# Designing a helical minibinder for the metallopeptidase ImmA

This site on the metallopeptidase ImmA mixes two kinds of chemistry. Nonpolar helical side chains, which favor burial, lie beside charged residues and loop backbone groups, which need water or polar partners. A binder has to accommodate both. Every effect on binding described here is inferred by computation, as is every structure, and none has been measured.

Target sequence: MDIKKDVEHLIGSHNTNNPFIIANNLNIILIYSDMKNTLGFFNKYKRSKFIHLNNKIPDNLKNFVCAHELGHAIRHADMNTPFLKSHTLFSTDKIEREANTFAVELLMPDSLVKKSECSIYLLAMALGIPGKLADLKK

Starting binder, 79 residues: GAEEIERILEENIAGLSPADQLDVRRVIKFLLENQQFIQNMIQYLENFFEEGEPGTPEERKVLRAVLKILQKIVEMMNQ

Predicted starting complex, target first:
């Protein structure tokens, strides 16, 4: 299934692109904790899905990190997914690239890009998307 | 108000190409309409320049103009 189409369905179903609201609507448990060298990660235990967010994520990255882990919760729920670290944000690993693509499409949907008329790089920066990842937008 | 913001824009984009001036005006308009993102953009740009100066001189000029404009807008809003 195309990541962009999955994201568009998700936005339509929840009437928002806010990853925190979507996670709550899907009964995904958000856990905030202090973590060494880790921005966030996803895990599944029994039938429950958990997104773990570092209390120390820079404010401008909080939406992106949550959206990345939500991508794992939706597309990689039964896989062993890596911990997201600041130095691995640009990983070329397939699972990580898919989670990054999910996050970019969620935070920067086509309707927002069209309506803003901004260049995609400036808009991505404004929305807290790491700059190189703007290229994942299709 | 609106007149002061236009003056801030004009002072800081004059050295940019017409296409880049338009890009800056559009992102500033977006941020003024979505003010919750202003601090995100400032923090991104401060980190960008702290990490060195990648990109072309023209790209750096655009980003410095955006940062200066936003800093002045925040100063105005805090008065």
């Amino acid at each position: 299934m195309d990541i962009k189409k999955d994201v568009e369905h998700l936005i339509g179903s929840h009437n928002t692109n806010n990853p925190f609201i979507i996670a709550n609507n899907l009964n995904i448990i958000l856990i905030y904790s202090d973590m060494k060298n880790t921005l966030g990660f996803f895990n599944k235990y029994k039938r429950s899905k958990f997104i773990h967010l570092n209390n120390k994520i820079p404010d401008n990255l909080k939406n992106f990190v949550c959206a990345h882990e939500l991508g794992h919760a939706i597309r990689h729920a039964d896989m062993n997914t890596p911990f997201l670290k600041s130095h691995t944000l640009f990983s070329t690993d397939k699972i990580e690239r898919e989670a990054n693509t999910f996050a970019v499409e969620l935070l920067m949907p086509d309707s927002l890009v069209k309506k803003s008329e901004c260049s995609i790089y400036l808009l991505a920066m404004a929305l807290g998307i790491p700059g190189k990842l703007a290229d994942l937008k299709k | 108000g609106a007149e002061e913001i236009e003056r801030i824009l004009e002072e800081n984009i004059a050295g940019l190409s017409p296409a880049d001036q338009l890009d800056v005006r559009r992102v500033i308009k977006f941020l003024l309409e979505n003010q919750q993102f202003i601090q995100n953009m400032i923090q991104y740009l401060e980190n960008f320049f702290e990490e060195g100066e990648p990109g072309t001189p023209e790209e750096r000029k655009v980003l410095r103009a955006v940062l200066k404009i936003l800093q002045k807008i925040v100063e105005m809003m805090n008065q």

Each mutant is built from and compared with the reference, the best design so far.

## 1. R26V and N40D

Together, R26V in helix 2 and N40D in helix 3 are predicted to impair binding severely. In the reference, R26 forms a salt bridge with target E117 and lies against C118, while N40 touches target N60. The mutant cannot be placed reliably on the target. Valine cannot form the salt bridge, and aspartate may be repelled by target D59, but the two effects cannot be separated.

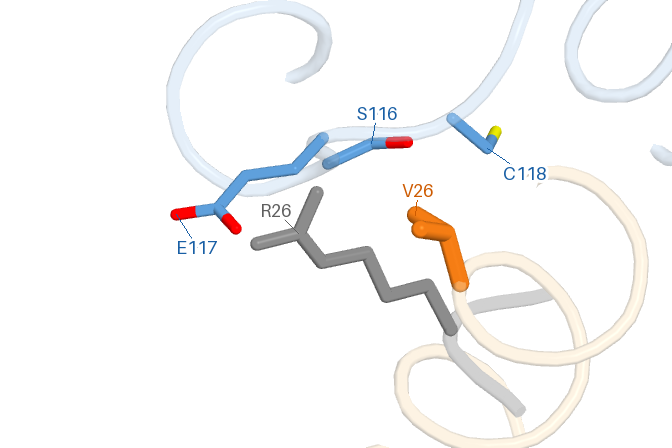
R26V beside target S116, E117 and C118, with the old side chain gray, the new one orange and target residues blue. Here and below, any dashes link polar atoms that lie close in one sampled model; some don't hold up in repeat predictions, and the text doesn't count them.

## 2. E59Q

E59Q, in helix 4, is predicted to leave binding essentially unchanged. Neither glutamate nor glutamine keeps steady contact with the target. Binder D23 gains hydrogen bonds to target S119 without evident benefit, and the mutation is not kept.

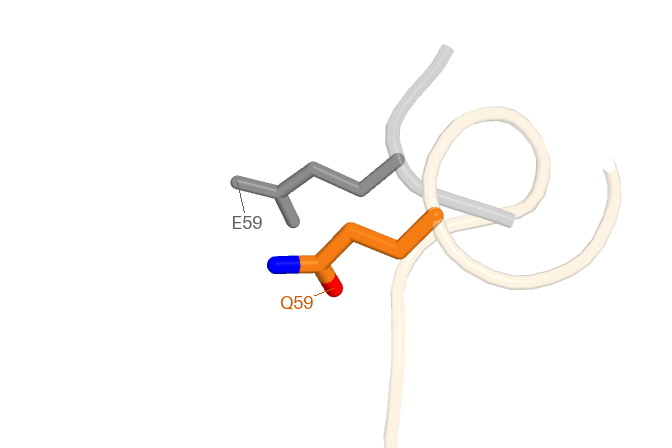
E59Q, with no target residue close enough to be drawn.

## 3. D23K and Y44L

Combining D23K with Y44L is predicted to diminish binding greatly. D23, in helix 2, only grazes target S119 and L122. Y44, in helix 3, rests against target M125 and hydrogen-bonds to the G131 backbone. The mutant's position is uncertain, and the cause could be the charge reversal, the loss of tyrosine's ring and hydroxyl, or both.

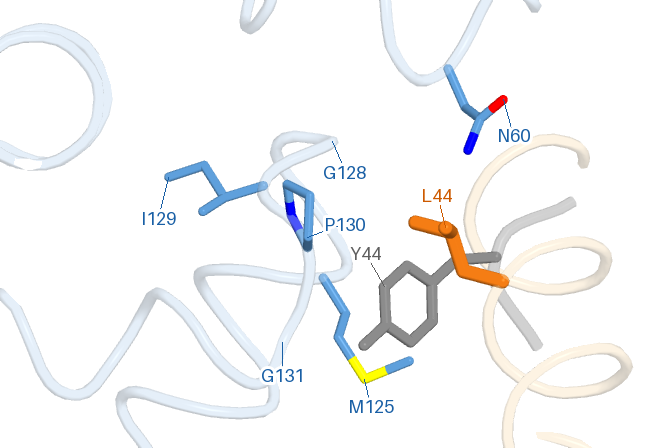
Y44L with target N60, M125 and G128 through G131.

## 4. D23L

D23L is predicted to impair binding sharply. Aspartate's faint contacts with target S119 and L122 hardly explain so large a loss, and the mutant yields no dependable model of the complex. The position may need a polar group that can pair with serine or remain hydrated.

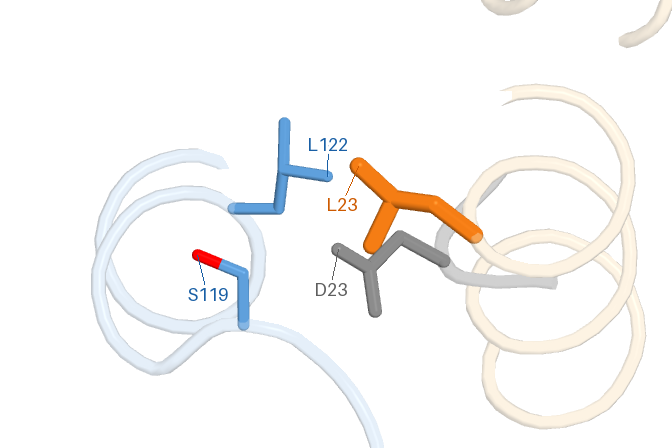
D23L near target S119 and L122.

## 5. L31Y

In helix 2, L31Y is predicted to diminish binding drastically. Leucine sits against target A126, whereas the tyrosine mutant has no well-defined placement. Alanine allows a partner helix to approach closely, so there may be too little room for a rigid ring with a polar tip.

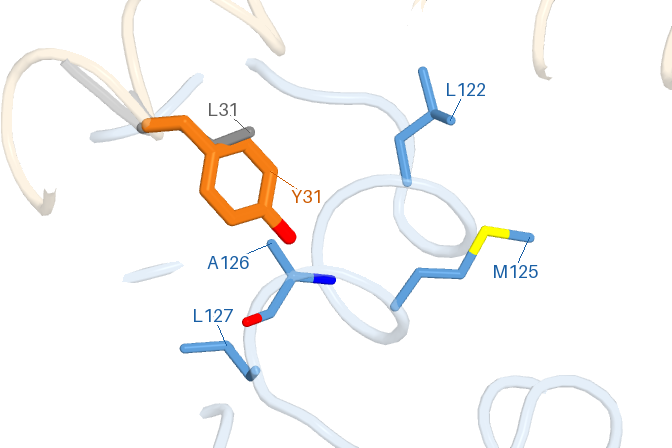
L31Y laid onto the earlier design's pose, with target L122, M125, A126 and L127.

## 6. F30V

F30V is predicted to impair binding greatly. From helix 2, phenylalanine spans target S116, L123, A126 and L127. With valine, the binding arrangement becomes uncertain, probably because this short, branched side chain cannot cover the same largely nonpolar patch.

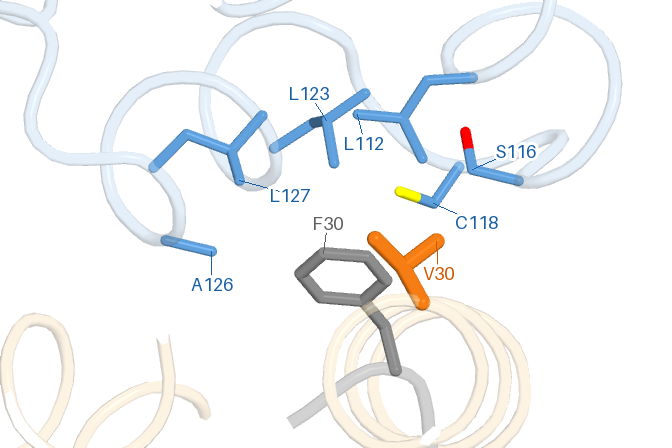
F30V among target L112, S116, C118, L123, A126 and L127.

## 7. L45M

The helix 3 mutation L45M is predicted to diminish binding. L45 has no persistent target contact and the mutant cannot be positioned with confidence, so contacts do not explain the result. Flexible methionine might disturb packing among the binder's own helices.

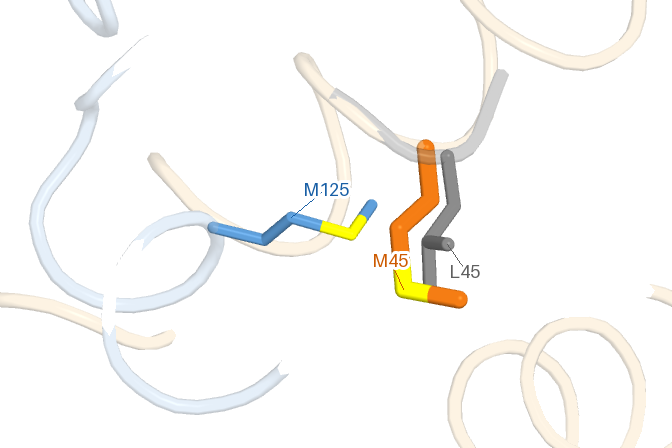
L45M with target M125.

## 8. L31V

L31V is predicted to impair binding. Where leucine meets target A126, valine gives no reliable complex. Since both a larger and a smaller replacement fare worse, leucine's shape seems well matched to this space. The starting design is still the reference.

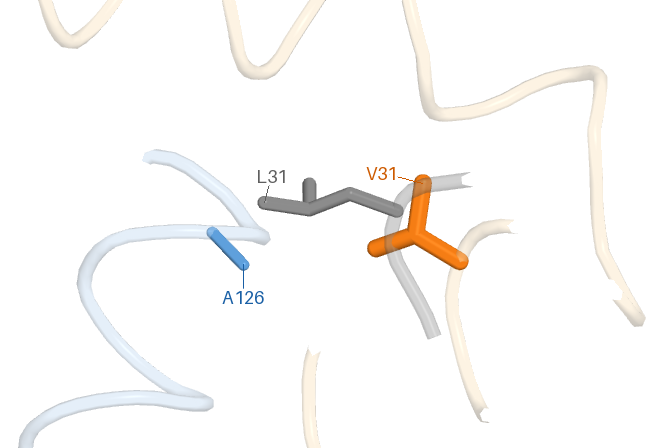
L31V beside target A126.

## 9. K29R

K29R, in helix 2, is predicted to improve binding. Lysine has no steady partner on the target, but arginine forms a salt bridge with target E117 and a hydrogen bond to the S116 backbone. The charge is unchanged, so the gain likely comes from arginine's longer reach and its guanidinium group, which donates hydrogen bonds in several directions. This mutant becomes the reference.

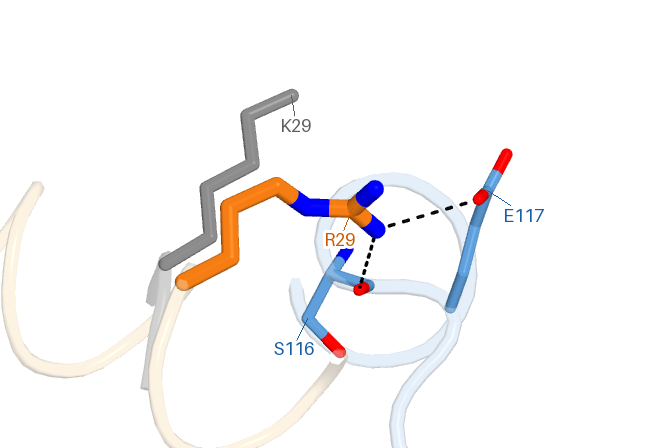
K29R with target S116 and E117.

## 10. F37L

Shrinking a helix 3 side chain through F37L is predicted to boost binding. Phenylalanine leans on target L127, while leucine only brushes A126 and L127. Meanwhile, binder Y44 gains contact with target N60. The smaller residue may let helix 3 settle more favorably, even at the cost of local contact. F37L is carried forward.

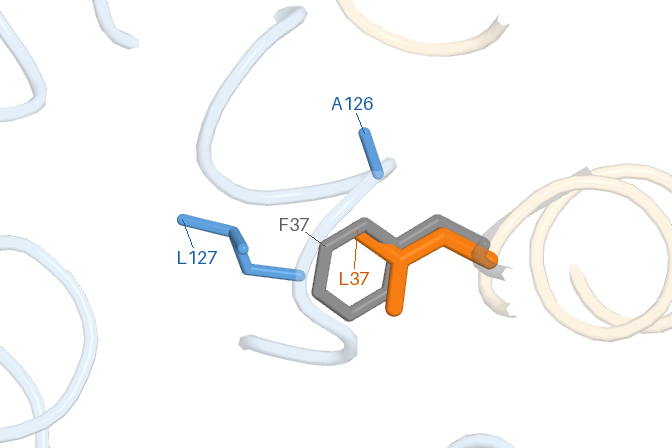
F37L near target A126 and L127.

## 11. F30V and L37P

The pair F30V and L37P is predicted to diminish binding. V30 retains target L123, A126 and L127 but no longer reaches L112, S116 or C118, and P37 loses leucine's light touch. Binder R29 loses its salt bridge, and R26 and N40 part from target C118 and N60, respectively. New contacts, from binder D23 to target L122 and from binder N34 and Q36 to target L127, do not compensate. F30V is already unfavorable alone in mutant 6, and proline may also distort helix 3.

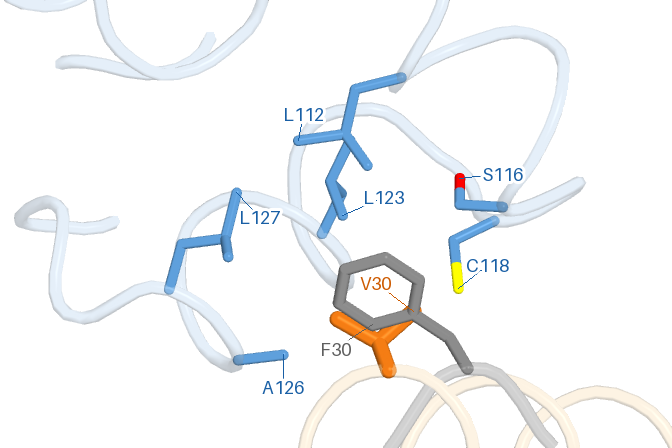
F30V with target L112, S116, C118, L123, A126 and L127.

## 12. R26Y

R26Y is predicted to impair binding. Tyrosine still lies against target E117 and C118, but the salt bridge is gone. Binder F30 also loses target C118 and L127, although binder D23 gains hydrogen bonds to target S119. Covering the glutamate appears to be a poor substitute for pairing with its charge.

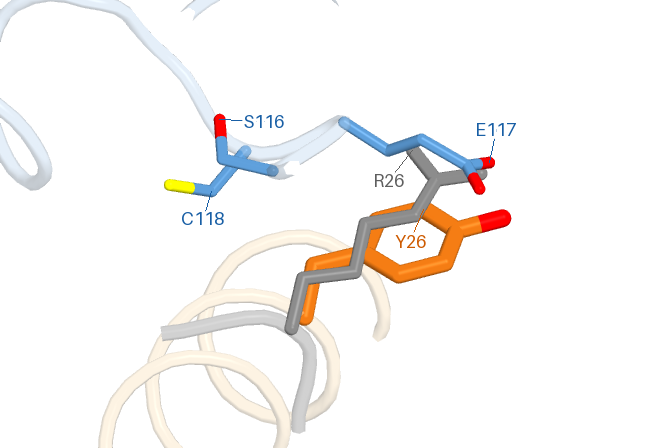
R26Y beside target S116, E117 and C118.

## 13. M41F and E59Q

M41F and E59Q are jointly predicted to improve binding. In helix 3, F41 keeps methionine's partners, target M125 and A126, while offering them a broader, more rigid surface. Q59 now reaches target Y121, and binder D23 hydrogen-bonds to target S119. In exchange, binder F30 and L31 lose target A126, and F30 also loses target C118. The neutral result of mutant 2 hints that F41 matters more, but Q59 makes no steady contact in that background, so the credit remains uncertain. Both mutations enter the reference.

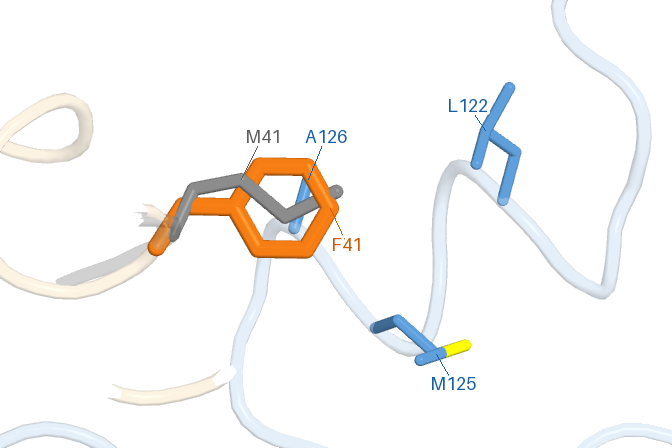
M41F with target L122, M125 and A126.

## 14. Y44N

With Y44N, predicted binding stays about the same. Asparagine keeps the contact with target N60. It trades tyrosine's packing against target M125 and bond to the G131 backbone for a hydrogen bond to the M125 backbone. Binder F30 and L63 lose target L127 and M125, respectively. The new bond may offset these losses, but the reference retains Y44.

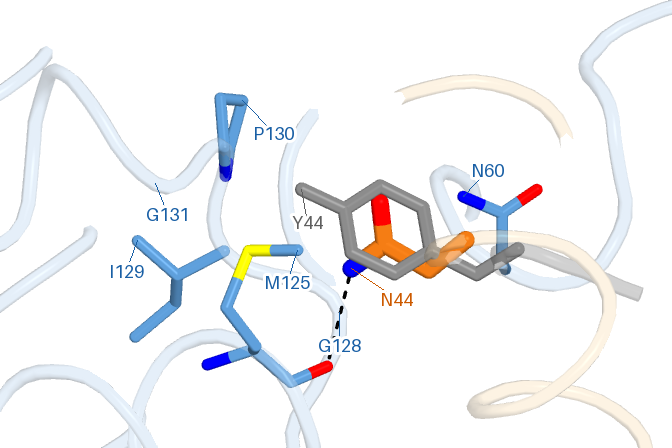
Y44N with target N60, M125 and G128 through G131.

## 15. N47Q

N47Q, which lengthens a helix 3 amide by one methylene, is predicted to boost binding. Neither residue holds a steady target contact, so the interface offers no direct explanation. Glutamine's greater helix propensity may stabilize the binder. The mutation is kept.

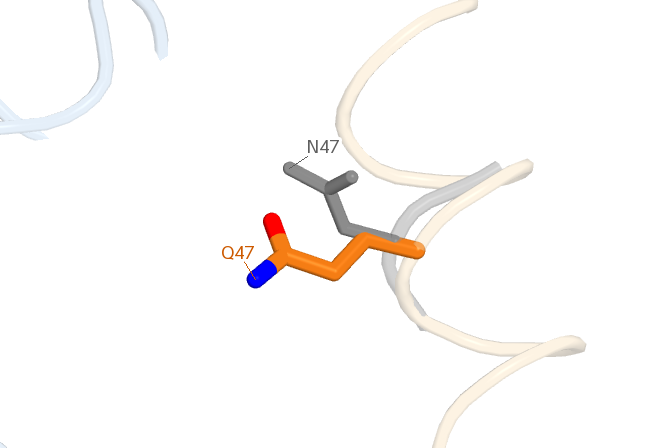
N47Q, with no target residue near enough to be drawn.

## 16. N40Y and L63V

N40Y together with L63V is predicted to impair binding severely. In the reference, N40 meets target D59 and N60, while L63, in helix 4, nestles against target Y121 and M125. The mutant has no trustworthy placement. Tyrosine may crowd the polar patch and valine may fall short of the nonpolar one, but neither is tested alone. Both are discarded.

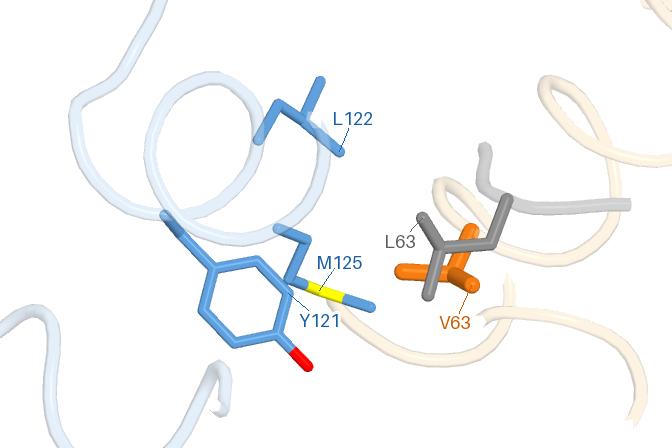
L63V near target Y121, L122 and M125.

## The resulting design

Mutant 15 is the best design overall, carrying K29R, F37L, M41F, N47Q and E59Q. Together these mutations are predicted to improve binding greatly over the start, and the interface is modelled with confidence.

Final sequence: GAEEIERILEENIAGLSPADQLDVRRVIRFLLENQQLIQNFIQYLEQFFEEGEPGTPEQRKVLRAVLKILQKIVEMMNQ

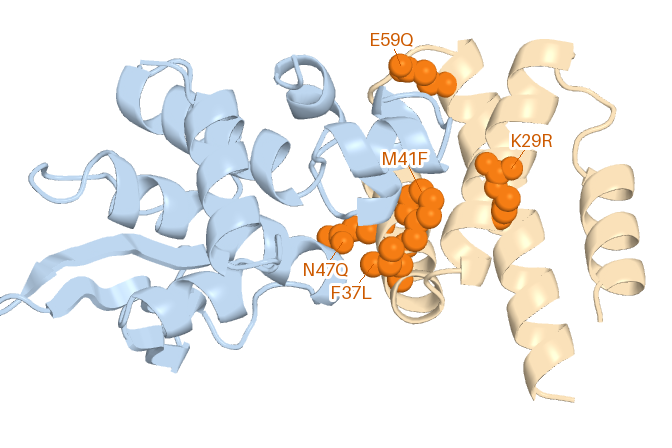
The final complex, with the target pale blue, the binder pale orange and side chains that differ from the start as orange spheres.

## What ImmA wants from a binder

Along target S116 to S119, the predictions favor polar partners from helix 2: arginines at binder positions 26 and 29 to pair with target E117, and aspartate at 23 beside target S119.

Over target Y121 to L127, they favor nonpolar side chains of the appropriate size. Single mutations support phenylalanine at binder position 30 and leucine at 31 and 37, although those leucines have little direct contact in the final model. Binder V27, F41, F48, V62 and L63 complete this surface, with Q59 against target Y121, but their individual contributions are not isolated.

Elsewhere in helix 3, the favored design keeps N40 beside target D59 and N60, and has glutamine at 47. Position 44 accepts tyrosine or asparagine, both of which hydrogen-bond to the target backbone.

The predictions argue against removing the positive charge at 26, shrinking 30, resizing 31, making 23 nonpolar or placing methionine at 45. They also suggest caution with proline inside helix 3.